The target is a recombinase family protein from Nocardia.

Target sequence: MRYKPAALGYLRCDVSGISQLWDETQVRRLAERFGYDFCGMVVFDPKSGRPPLARLKAQATRLDAEAVIVPSPDHFEGGQIPGSLVKQLDVITVHPEETYARRSMPPLRDLPPVPADGT

Starting minibinder sequence: DNEHFYPDDDSEERMREQLKEFEEELEELLKNGASDEEIRKFLFHFYFFLMMYAAFQRRRRRRRR

In silico complex, binder last:
Amino acid sequence: MRYKPAALGYLRCDVSGISQLWDETQVRRLAERFGYDFCGMVVFDPKSGRPPLARLKAQATRLDAEAVIVPSPDHFEGGQIPGSLVKQLDVITVHPEETYARRSMPPLRDLPPVPADGT
Amino acid sequence: DNEHFYPDDDSEERMREQLKEFEEELEELLKNGASDEEIRKFLFHFYFFLMMYAAFQRRRRRRRR
Repeated sequence: MRYKPAALGYLRCDVSGISQLWDETQVRRLAERFGYDFCGMVVFDPKSGRPPLARLKAQATRLDAEAVIVPSPDHFEGGQIPGSLVKQLDVITVHPEETYARRSMPPLRDLPPVPADGT
Repeated sequence: DNEHFYPDDDSEERMREQLKEFEEELEELLKNGASDEEIRKFLFHFYFFLMMYAAFQRRRRRRRR
């Protein structure tokens, strides 16, 4: 096996409620089905009043994750996938099953696909 | 700290936290006179938790520290 991209799960505990372990299991199964290396869950409790995505973004950077998988869009404020998150990661929902891919860079001039080697 | 990262491995602490959540939900259902739908939802998820806990117990018994 040559390479598996890393993925994280995300959920809000107040949205999942007693479904939380079920939701986590569905997230893990989808990650495995899509060929990700599933690194774990970020679980948010909104009672703190803190920004809900701070730890998710930090963990994604630390683990070099390429995707985050959530049980549904209801786990995001207003039921909508945050644009700031899609800038950093592919976002995948389980119900409905959808992928919100990071935007490609525009196909402008001759962009180098690899960094300079060693220099 | 309200945002928690759980690596992809089980822990006894996490299982205890989940059990507490089921106990609190059960208390609310009994207090509020739960509907049949609420009871069925609770039982489905609690049964799923028990299966996960049994699997966790099997894995713990096989690991020696």

Nothing here is measured, and all structures and effects on binding are a model's predictions.

## Mutant 1: H4Q, H45N

Versus the parent, here the starting design, the H4Q/H45N mutant is probably a far weaker binder. In the parent, binder H4 pairs backbone to backbone with target V43, while H45 in helix 2 rests on target I18, S19 and W22 and hydrogen-bonds to S19. The mutant cannot be placed reliably. Asparagine may be too small to cover that patch, but the two mutations cannot be judged separately.

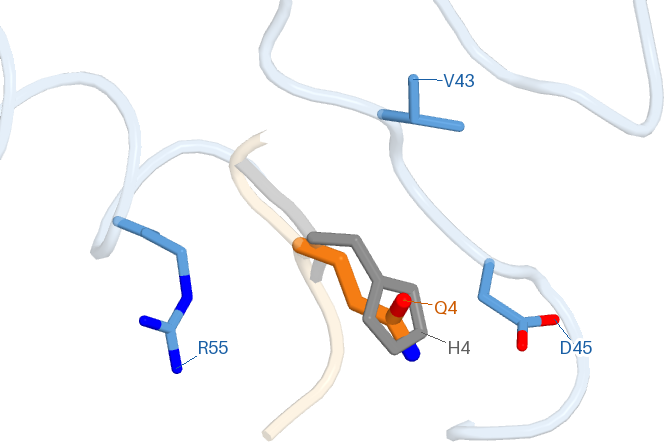
H4Q, with the old side chain in gray, the new one in orange, and target V43, D45 and R55 in blue. Each close-up shows one of several predicted models, with close polar atoms joined by dashes; some don't hold up in repeat predictions, and the text doesn't count them.

## Mutant 2: F5W, F44R

F5W with F44R is worth a look, because the pair is predicted to impair binding. On the binder's strand, W5 keeps the contacts of F5 and adds target C39. In helix 2, R44 gives up the packing of binder F44 against target W22. Helix 1 also loses its contacts with target I18 and E24, though new ones form from binder F22 to target L21 and binder E38 to target I18. The losses may outweigh the gains.

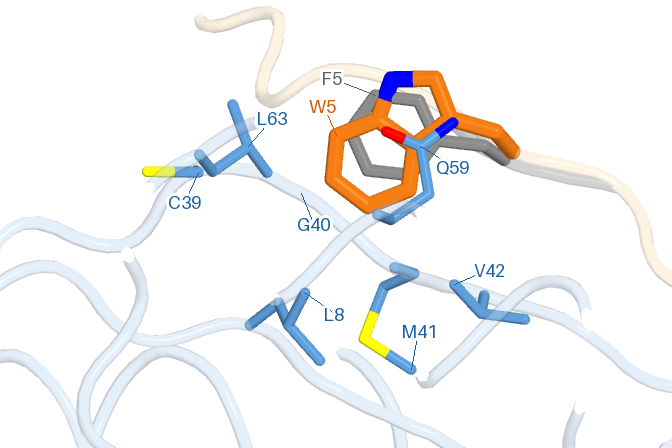
F5W among target L8, C39, G40, M41, V42, Q59 and L63.

## Mutant 3: E3F

E3F, compared with the parent, is predicted to enhance affinity. The binder's glutamate lies against target V42, F44 and R55 and hydrogen-bonds to the R55 backbone. Phenylalanine keeps that packing and also reaches target P52, L56 and Q59. A ring probably suits this largely nonpolar patch better than a charge, enough to offset losing the hydrogen bond and the salt bridge from binder D1 to target R50. This mutant becomes the parent.

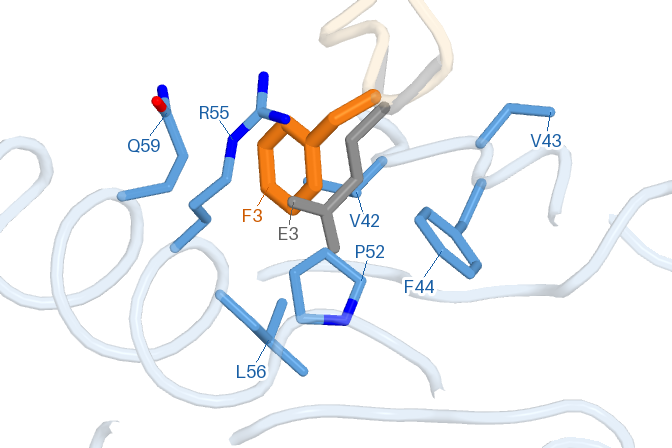
E3F beside target V42, F44, P52, R55, L56 and Q59.

## Mutant 4: F3L, F22N, F44I

In comparison to the parent, the binder carrying F3L, F22N and F44I shows a large loss of predicted affinity. Binder L3 falls short of target L56 and Q59, N22 lets go of target I18, and I44 no longer holds target W22. Removing three rings probably strips too much nonpolar contact, although each mutation's share is unknown.

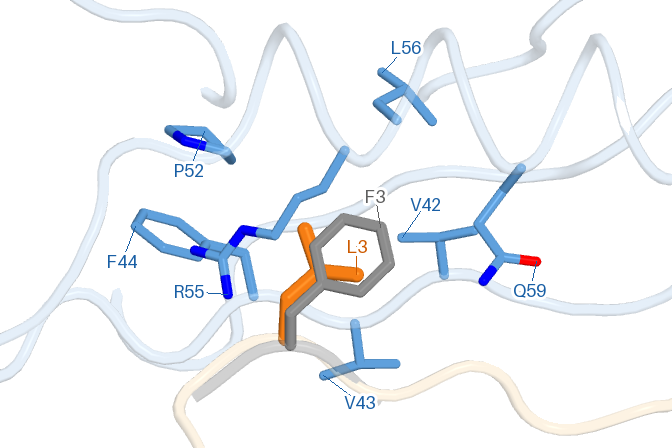
F3L with target V42, F44, P52, R55, L56 and Q59.

## Mutant 5: F3E, F44Y

What F3E and F44Y produce together is much weaker predicted binding. No dependable pose emerges. F3E returns a charge to the patch around target V42 and L56, reversing a favorable mutation, so it probably contributes. The effect of adding a hydroxyl to the binder ring that meets target W22 is not isolated.

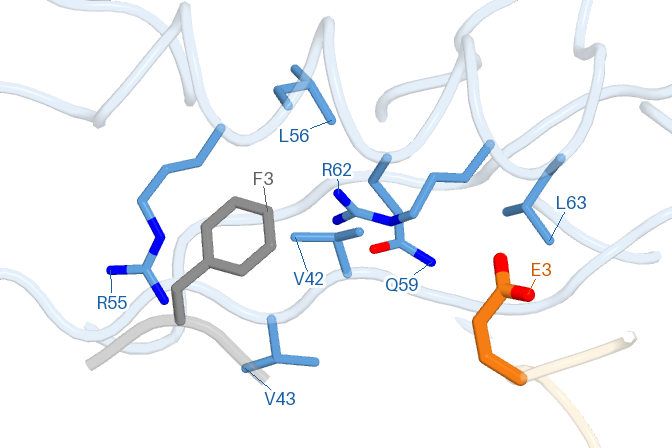
F3E overlaid on the parent's pose, near target V42, R55, L56 and Q59.

## Mutant 6: F49I

Versus the parent, the F49I mutant is predicted to be a much weaker binder. Binder F49, in helix 2, lies against target L21, and with isoleucine the binder's placement becomes uncertain. Both side chains are hydrophobic, so the ring's reach or flat shape may be what matters.

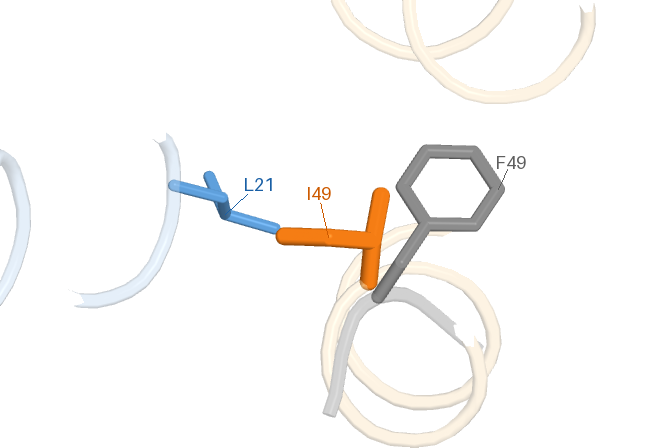
F49I overlaid on the parent's pose, with target L21.

## Mutant 7: H45V

H45V deserves a look, because it severely impairs modelled binding. Binder H45 spans target I18, S19 and W22, whereas the mutant has no trustworthy pose. Valine, like the asparagine tried earlier, lacks a ring, which suggests that this site needs a broad, flat side chain.

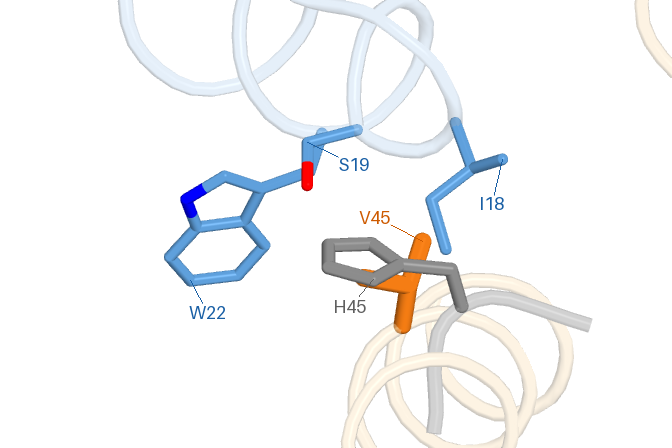
H45V with target I18, S19 and W22.

## Mutant 8: R14V

R14V, compared with the parent, is predicted to reduce affinity sharply. Binder R14 ties helix 1 to target E24 through a salt bridge, which a short, uncharged valine cannot make. That loss is a plausible cause, though the mutant's pose is too uncertain to confirm it.

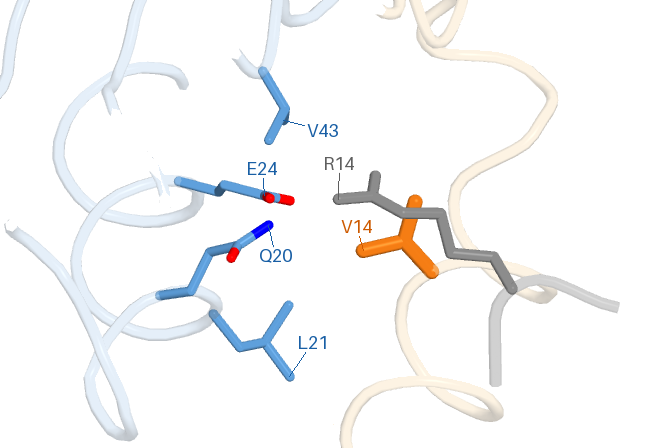
R14V with target Q20, L21, E24 and V43.

## Mutant 9: Y6Q, P7I, F48N

Relative to the parent, the binder carrying Y6Q, P7I and F48N shows a steep loss of computed affinity. In the parent, binder Y6 pairs with the backbone of target M41 and leans on V43, P7 only grazes the target, and F48 covers target L21, W22 and T25. The mutant has no reliable placement. Replacing two aromatics with polar amides may be responsible, as may loosening the loop by removing its proline.

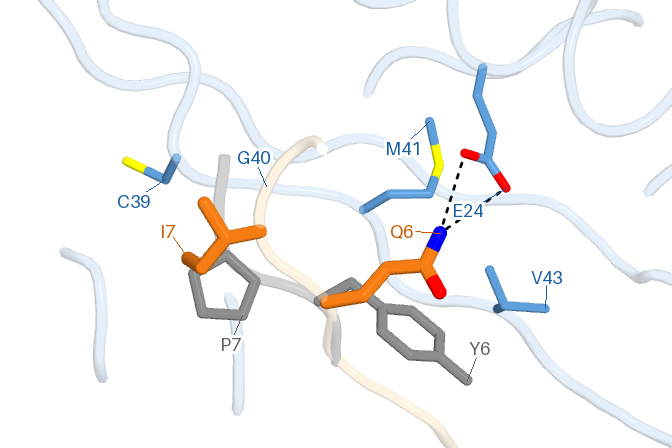
Y6Q and P7I with target E24, C39, G40, M41 and V43.

## Mutant 10: D8A, F22L, F42I

What D8A, F22L and F42I produce is far weaker modelled binding. In the binder's loop, A8 keeps the contacts with target F38 and C39 but loses the salt bridge to R28. Binder L22 and I42 both still touch target I18. The lost charge and smaller side chains may each contribute, but the contacts do not fully explain so large a drop.

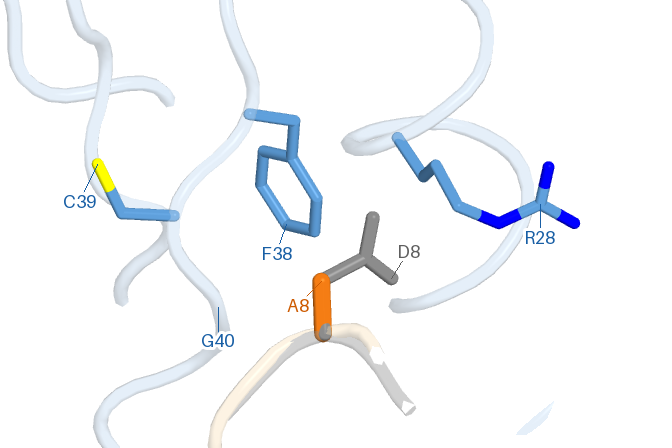
D8A near target R28, F38, C39 and G40.

## Mutant 11: F5W, D10Y

Versus the parent, the F5W/D10Y mutant is expected to be the stronger binder. Binder W5 adds target V42. In the loop, D10 has no lasting contact, whereas Y10 lies on target L21 and hydrogen-bonds to R28. Binder D8 loses target R28 and F38, and H45 loses its hydrogen bond to target S19, so these interactions look dispensable here. The tyrosine is a plausible source of the gain but is not tested alone. Both mutations carry forward.

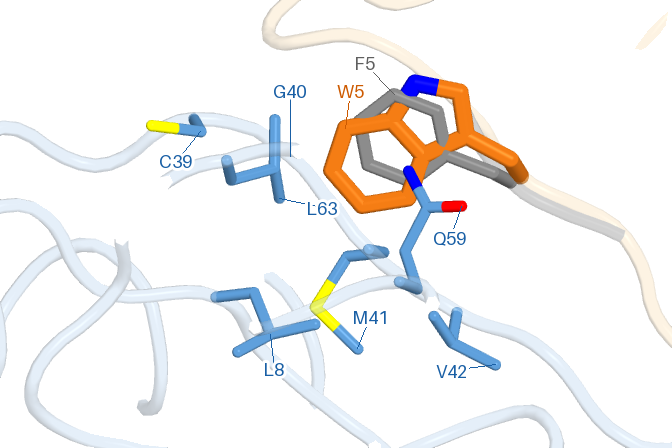
F5W with target L8, M41, V42, Q59 and L63.

## Mutant 12: H4N, E21D, F49V

The set of H4N, E21D and F49V is worth a look, because it is predicted to impair binding. Binder N4 keeps the strand pairing with target V43 and adds a hydrogen bond to its backbone. Binder D21 and E25 both lose touch with target I18, while V49 still meets target L21. Binder D9 and Y10 even gain contacts, so the explanation is unclear, although a cost from losing the ring at 49 would agree with F49I.

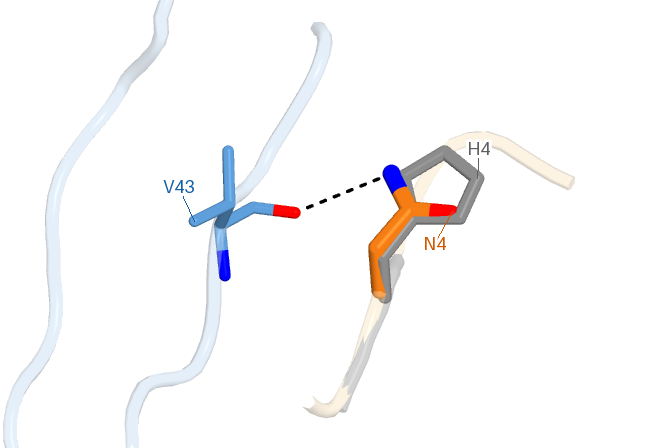
H4N beside target V43.

## Mutant 13: E21K

E21K, compared with the parent, is predicted to enhance affinity. Binder E21, in helix 1, merely brushes target I18, while lysine hydrogen-bonds to target Q20. Its longer side chain and donor group probably suit this polar spot, outweighing a lost contact between binder F3 and target F44. E21K joins the parent.

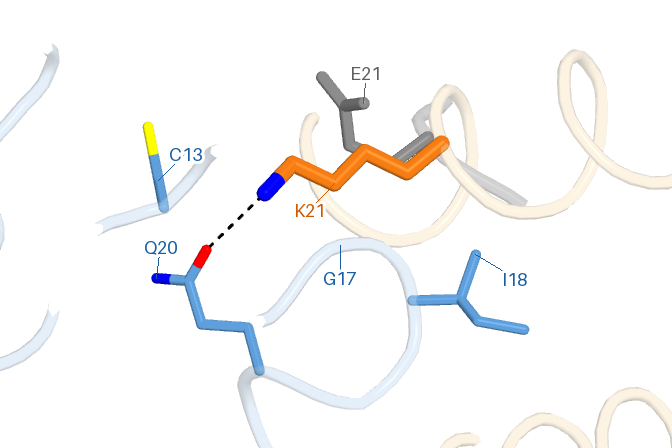
E21K near target C13, G17, I18 and Q20.

## Mutant 14: W5F, P7S, M15F

In comparison to the parent, the binder carrying W5F, P7S and M15F shows a gain in predicted affinity. The mutated sites explain little: binder F5 gives up target V42, and S7 and F15 remain as peripheral as their predecessors. The benefit may be indirect, since binder Y10 now packs against and hydrogen-bonds to target E24, and binder M52 reaches target L21 as binder Q18 leaves it. All three mutations are kept.

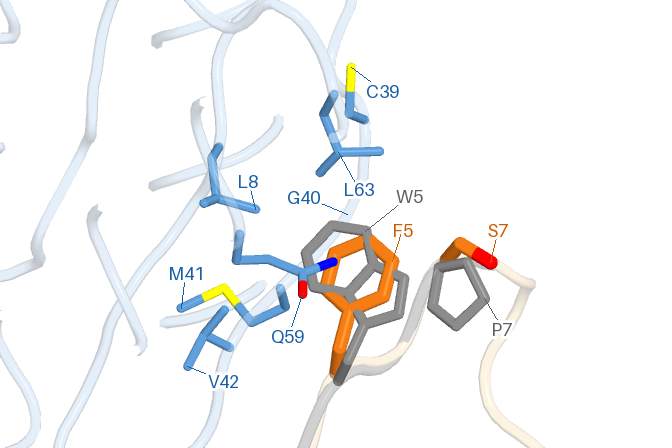
W5F and P7S with target L8, C39, G40, M41, V42, Q59 and L63.

## Mutant 15: F42W, H45Y

What F42W and H45Y produce is essentially unaltered predicted binding. Binder W42 still meets target I18, and Y45 covers target I18, S19 and W22 as histidine does. These helix 2 sites seem to accept other aromatic rings, at least in combination. The parent stays unchanged.

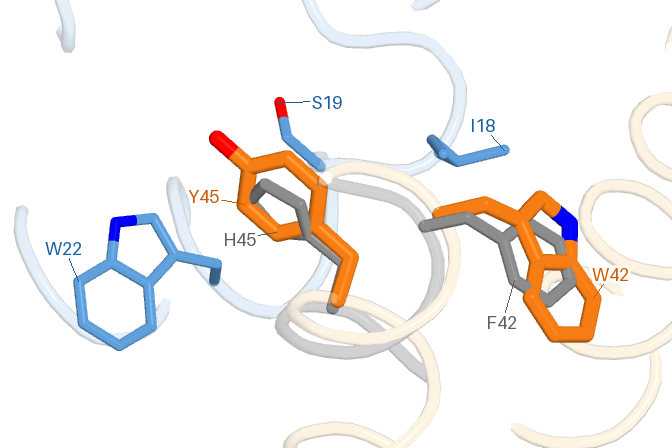
H45Y and F42W with target I18, S19 and W22.

## Mutant 16: Q18P

Versus the parent, the Q18P mutant is predicted to be the weaker binder. In the parent, binder Q18 packs against and hydrogen-bonds to target Q20, whereas proline only skims target L21. Binder K21 also loses its hydrogen bonds to target G17 and Q20, and Y10 its packing against target E24. Proline lacks a backbone NH and may distort helix 1, spreading the effect.

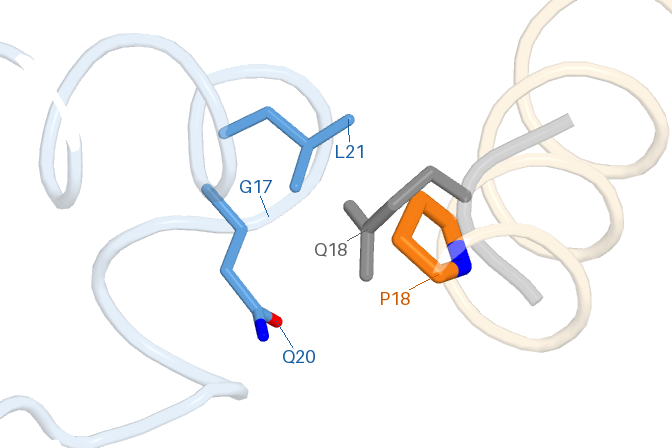
Q18P near target G17, Q20 and L21.

## What the predictions favor

The best design is mutant 14, which differs from the start by E3F, P7S, D10Y, M15F and E21K. It ranks far above the start in predicted binding, and its interface is modelled with confidence.

Final sequence: DNFHFYSDDYSEERFREQLKKFEEELEELLKNGASDEEIRKFLFHFYFFLMMYAAFQRRRRRRRR

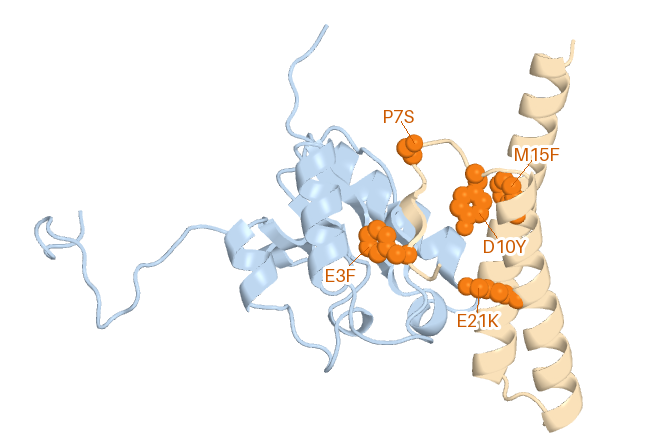
The final complex, with the target in pale blue, the binder in pale orange, and side chains that differ from the start as orange spheres.

The predictions favor a binder whose residues 2, 4 and 6 pair with the backbone of target D45, V43 and M41. Along that strand, they favor phenylalanine over glutamate at binder position 3, facing target V42, P52 and L56, and accept phenylalanine or tryptophan at 5, facing target L8 and L63.

The target's I18, L21 and W22 are best covered by aromatic side chains at binder positions 22, 42, 44, 45, 48 and 49, with single mutations supporting this only at 45 and 49. Around this patch, the favored design places binder R14 and Y10 against target E24, and the hydrogen-bonding binder residues Q18 and K21 against target Q20.

The predictions argue against trading the interface rings for smaller aliphatic or polar side chains, replacing the binder's R14 with a short nonpolar residue, or putting proline at position 18 of helix 1.